The site on this ArsR family transcriptional regulator posed a mixed chemical problem. Its helices and loops set leucines among glutamates, arginines and a lysine, so a binder had to cover nonpolar surface while accommodating charges of both signs. The binder was a nanobody (VHH), and residues are numbered sequentially along each chain, with no antibody numbering scheme. Every structure and outcome here was computed, and none was measured in an assay.

Target sequence: MIKLSYEQKIREVSTWLEALANPLRLKLFRLLAEGDFCVCELQRLLEVEQSRLSHQLRLLRLSGLIEAKEEGRWSVYSMAPKWKKHPLVVALKEALPMEALEKEAIERTKRESLRLKRLTPAQV

Starting nanobody: EVQLVESGGGLVQAGESLRLSCAASGSTSNIDMIGWYRQPPGKQREGVAAIFGFDDIVYAESVKGRFAISKANAKNTVYLQMNSLRPEDTAVYYCKVKKDGNDYWGQGTQVTVSS

In the starting model, the nanobody's CDR1 and CDR2 met the target around R44 and the loop carrying E47 and V48. Binder F52 and V58 lay against the target helix bearing L101 and A105, while binder Y37, K96 and K98 engaged target E99 and E102. This design was the initial running best.

The first variant, K98M in CDR3, was predicted to bind worse than the running best. Binder K98 had rested against target E102 and formed a salt bridge with it. Methionine keeps a long, flexible chain but has no charge to offer a glutamate, which probably explained the loss. The variant could not be placed reliably on the target, so its own contacts were unknown.

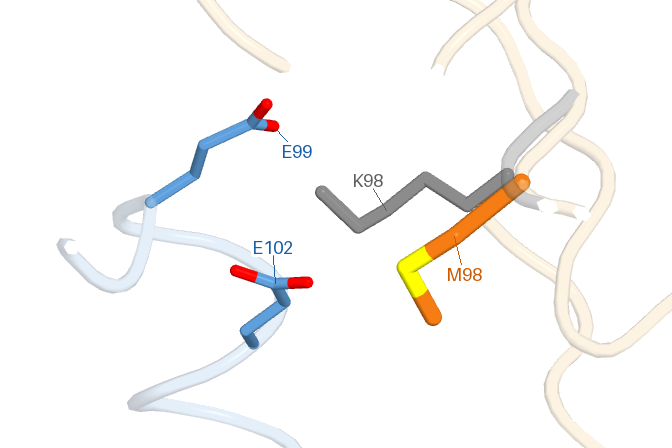
K98M laid onto the earlier design's pose near target E99 and E102, with the old side chain in gray, the new one in orange and target residues in blue. Each close-up shows one of several predicted models, with close polar atoms joined by dashes; the description keeps to bonds found in a majority of the models.

F54R, in CDR2, also weakened predicted binding. The phenylalanine had lain against target E47 and V48. An arginine might in principle have paired with E47, but no dependable pose emerged to show that. A flexible, charged chain may have been a poor substitute for a flat ring on this loop.

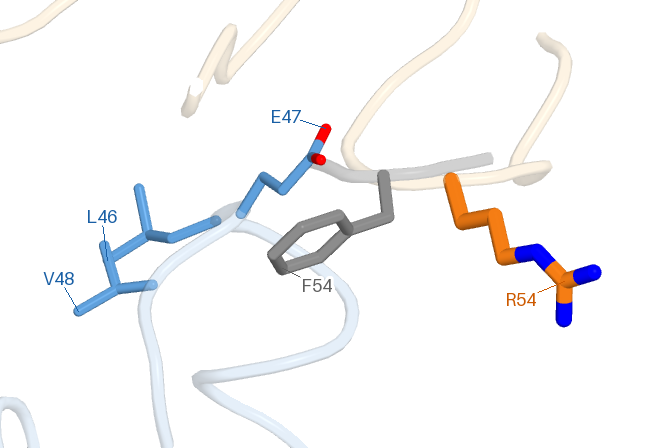
F54R beside target L46, E47 and V48.

With D32S, in CDR1, the outcome was a predicted loss. Binder D32 had contacted target K27 and made a salt bridge to it. Serine is shorter and neutral, and the model left the variant's position uncertain. Removing the carboxylate was the likely cause, although charge and reach had changed together.

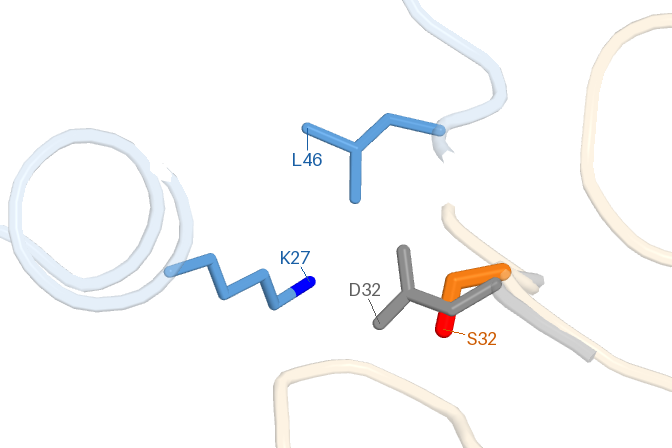
D32S laid onto the earlier design's pose, with target K27 and L46.

The CDR2 variant G53T was predicted to bind more weakly. Binder G53 had only grazed the target stretch from Q43 to E47, and the threonine version had no trustworthy pose. Light contact need not mean spare room: glycine can sit close to another chain, and can adopt backbone angles that a branched residue tolerates poorly.

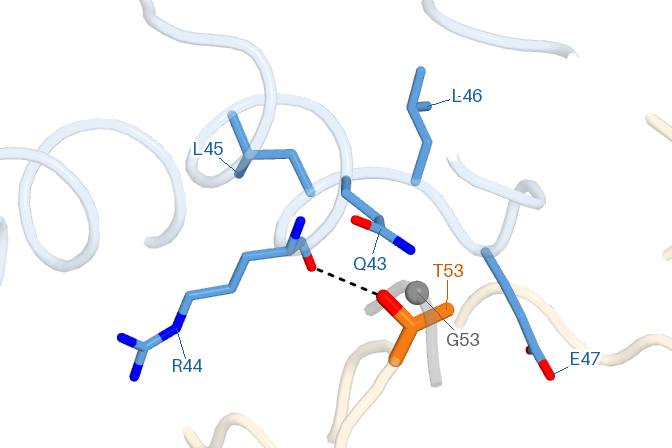
G53T next to target Q43, R44, L45, L46 and E47.

Predicted binding was weaker for F54L. Leucine preserved the nonpolar character of the ring that had covered target E47 and V48, yet the complex was not modelled with confidence. Together with the arginine result, this suggested that aromatic shape mattered at position 54 and that hydrophobicity alone was insufficient.

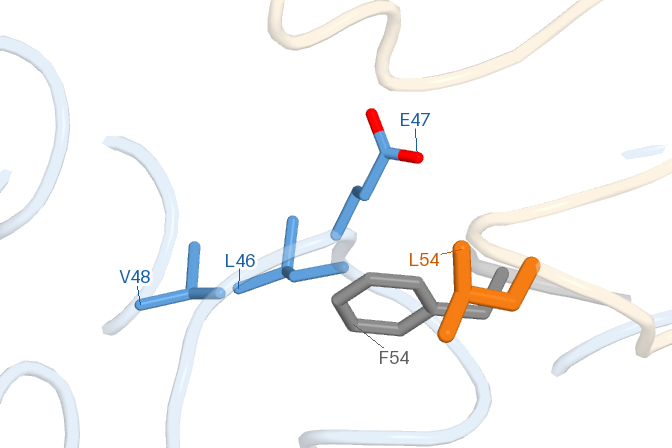
F54L laid onto the earlier design's pose, with target L46, E47 and V48.

N30G, in CDR1, left predicted binding essentially unchanged. The asparagine had brushed target E47 and R52, and the glycine still brushed E47. In this background the side chain apparently contributed little. The edit was not kept, and the starting design remained the running best.

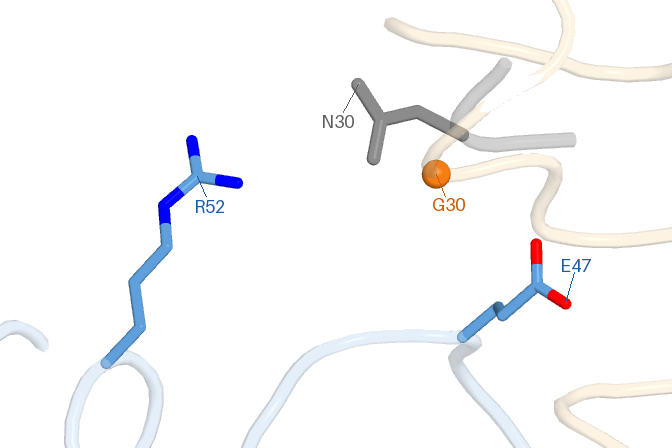
N30G near target E47 and R52.

G53L was predicted to bind worse. It put a bulky nonpolar group where binder G53 had skimmed target Q43 through E47, and no reliable pose resulted. Nearby target L45 and L46 might have seemed natural partners, but crowding or backbone strain could have outweighed any packing they offered.

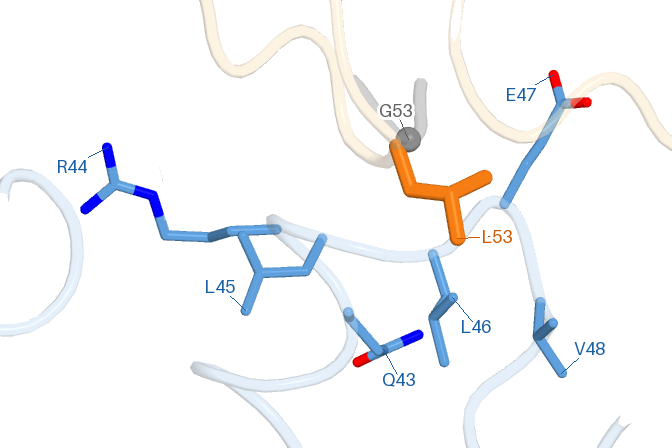
G53L laid onto the earlier design's pose, with target residues Q43 through V48.

Lengthening a CDR2 acid with D56E brought a predicted loss. Binder D56 had leaned on target R44 and formed a salt bridge with it. Glutamate retains the charge but carries it one methylene farther out, with more freedom to move. The variant's placement was uncertain, so it was only an inference that this pairing depended on the shorter reach of aspartate.

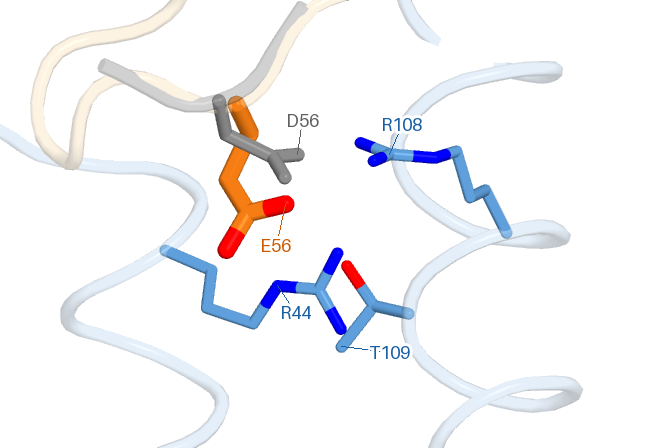
D56E laid onto the earlier design's pose, with target R44, R108 and T109.

For G53N, predicted binding was again weaker. Asparagine offered hydrogen bonding to the target stretch that glycine had lightly touched, but it too gave no convincing pose. Branched, nonpolar and polar replacements had all lost ground. The simplest reading was that position 53 needed the small size or backbone freedom of glycine.

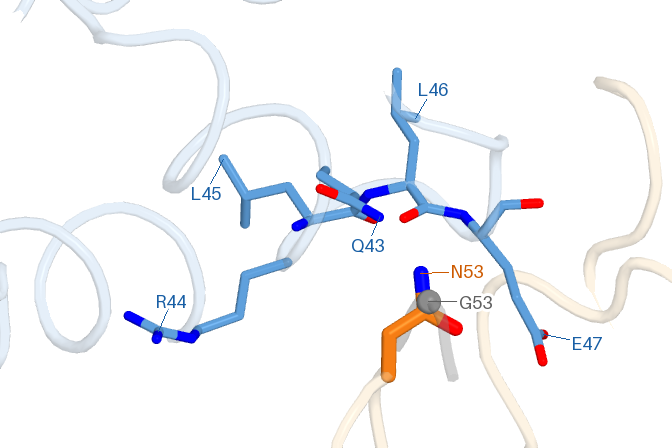
G53N beside target Q43, R44, L45, L46 and E47.

D100I, in CDR3, produced a large predicted gain and became the running best. The aspartate had made only glancing contact with target K27, whereas the isoleucine packed against target P23 and L24. Covering a proline and a leucine with hydrocarbon, in place of a carboxylate that prefers water, plausibly drove the improvement.

CDR1 also changed partners: binder D32 lost its packing and salt bridge with target K27 and settled against target L46. That salt bridge was therefore dispensable in the new arrangement, despite the earlier result with serine.

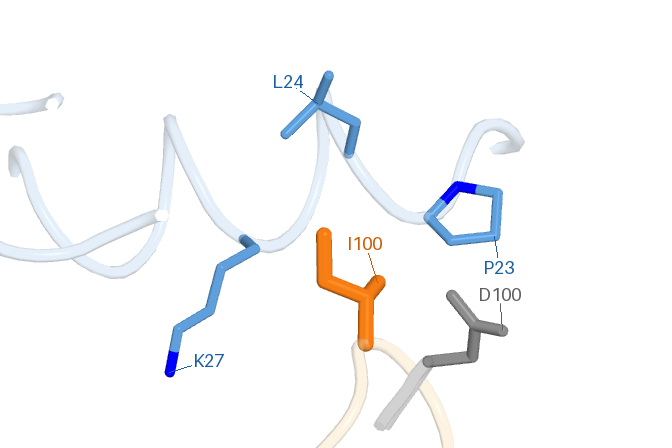
D100I with target P23, L24 and K27.

F54Y, added on top of D100I, was predicted to bind better and was carried forward in the running best. Phenylalanine had packed against target E47 and V48, and tyrosine packed against E47 alone, so the contacts did not explain the gain. Tyrosine keeps the aromatic ring and adds a hydroxyl that may have suited the polar surroundings, though no hydrogen bond from it to the target was identified.

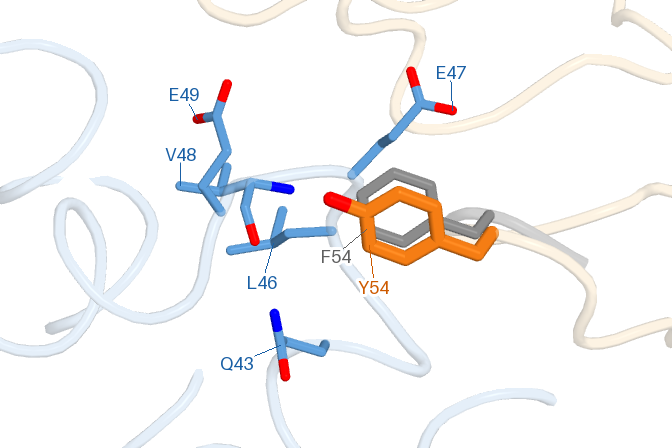
F54Y with target Q43, L46, E47, V48 and E49.

The CDR1 variant I31E was predicted to bind far more weakly than the running best. Binder I31 had hydrogen-bonded to target E47 through its backbone, which a glutamate could in principle also do. However, the edit brought a negative charge toward a loop already carrying target E47 and E49. Repulsion was a reasonable explanation, but there was no reliable pose to check it against.

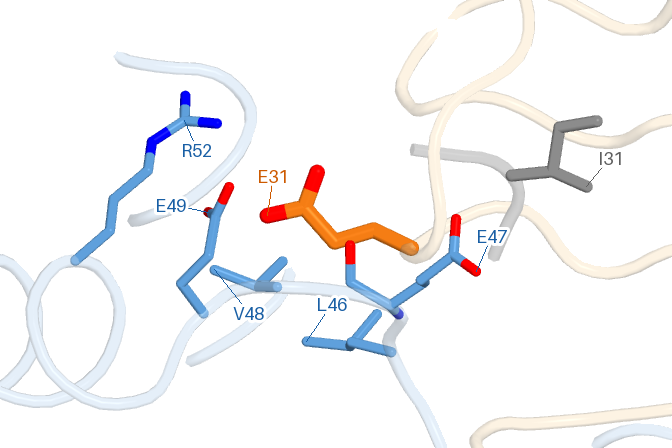
I31E laid onto the earlier design's pose, with target L46, E47, V48, E49 and R52.

Y54L led to a large predicted loss. Where tyrosine had lain firmly against target E47, leucine scarcely reached it. A hydrogen bond from binder N30 to the E47 backbone, present in the running best, also disappeared. Leucine had now fared poorly in two backgrounds, supporting the idea that a ring here helped seat both CDR1 and CDR2 on the target loop.

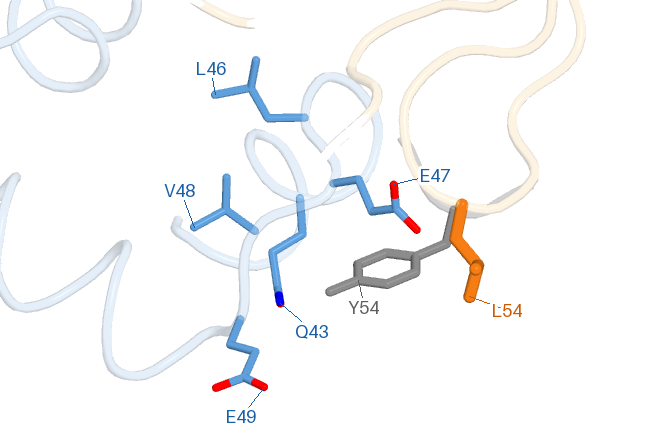
Y54L with target Q43, L46, E47, V48 and E49.

Predicted binding was much weaker with F52W, in CDR2. Tryptophan contacted the same target residues as phenylalanine, namely L101, E102 and A105, but binder K98 lost its salt bridge to E102. The larger ring may have disturbed that neighbouring pair while finding no new partner of its own. This agreed with K98M, which had removed the same pairing directly.

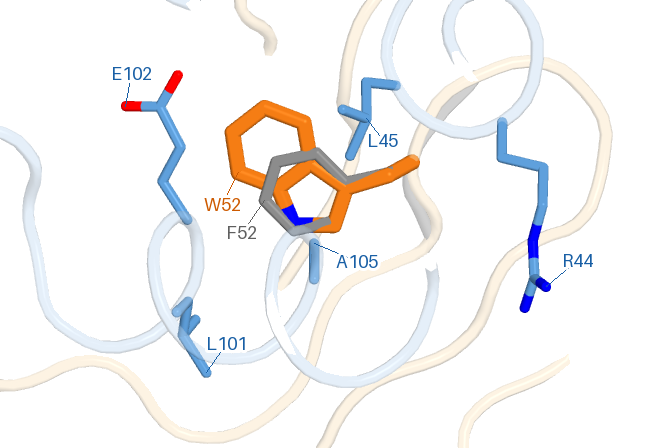
F52W with target R44, L45, L101, E102 and A105.

I31M was predicted to bind more tightly and joined D100I and F54Y in the running best. Methionine kept the backbone hydrogen bond to target E47, and a new salt bridge appeared between binder K75, in the framework, and that same glutamate. The benefit thus seemed indirect. An unbranched, uncharged side chain may have let CDR1 settle so that K75 could reach E47, without the repulsion suspected for glutamate at position 31.

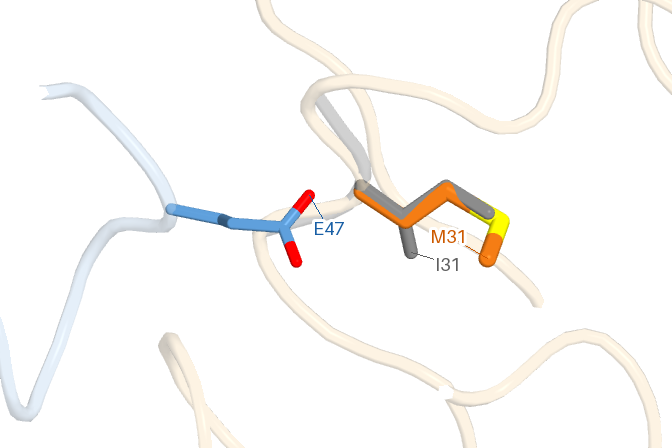
I31M beside target E47.

D32G was predicted to bind far worse, and the running best stood. By this stage binder D32 packed against target L46 and hydrogen-bonded to the backbone of E47, while glycine made only faint contact with L45 and L46. The N30 hydrogen bond to the E47 backbone and the K75 salt bridge were lost as well. As with serine, trimming this side chain was costly, here probably because aspartate helped hold the surrounding network together.

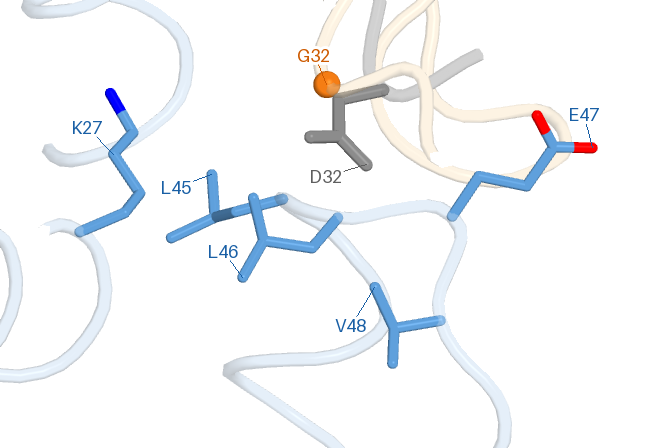
D32G with target K27, L45, L46, E47 and V48.

The best design overall was I31M/F54Y/D100I. It was predicted to bind far better than the starting nanobody, and its interface was modelled with confidence.

Final nanobody: EVQLVESGGGLVQAGESLRLSCAASGSTSNMDMIGWYRQPPGKQREGVAAIFGYDDIVYAESVKGRFAISKANAKNTVYLQMNSLRPEDTAVYYCKVKKIGNDYWGQGTQVTVSS

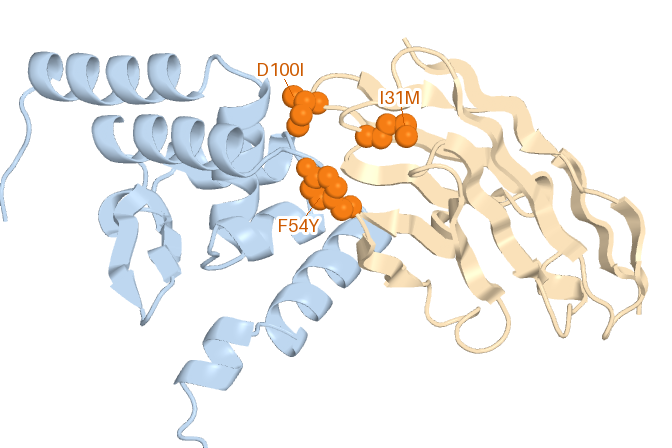
The whole final complex, with the target in pale blue, the binder in pale orange and the side chains that differ from the start as orange spheres.

Taken together, the predictions favored a binder that gripped the target's E47 loop closely and covered the nonpolar patch at P23 and L24. That patch suited a hydrophobic residue at binder position 100, where isoleucine gave the largest predicted gain. The loop suited aspartate at binder 32, uncharged methionine at 31, glycine at 53 and an aromatic ring at 54, preferably tyrosine, with binder N30 and K75 adding polar contacts to E47.

Elsewhere, the predictions favored a short acid at binder 56 for target R44, phenylalanine at 52 against target L101, E102 and A105, and lysine at 98 for target E102. Binder Y37 and K96 at target E99, V58 on the L101 helix, K64 at E104 and the I57 backbone at R108 completed the modelled interface, but were never varied. The changes to avoid, by these predictions, were an acid at binder 31, a smaller residue at 32, a larger ring at 52, a side chain at 53, loss of the ring at 54, a longer acid at 56 and loss of the positive charge at 98.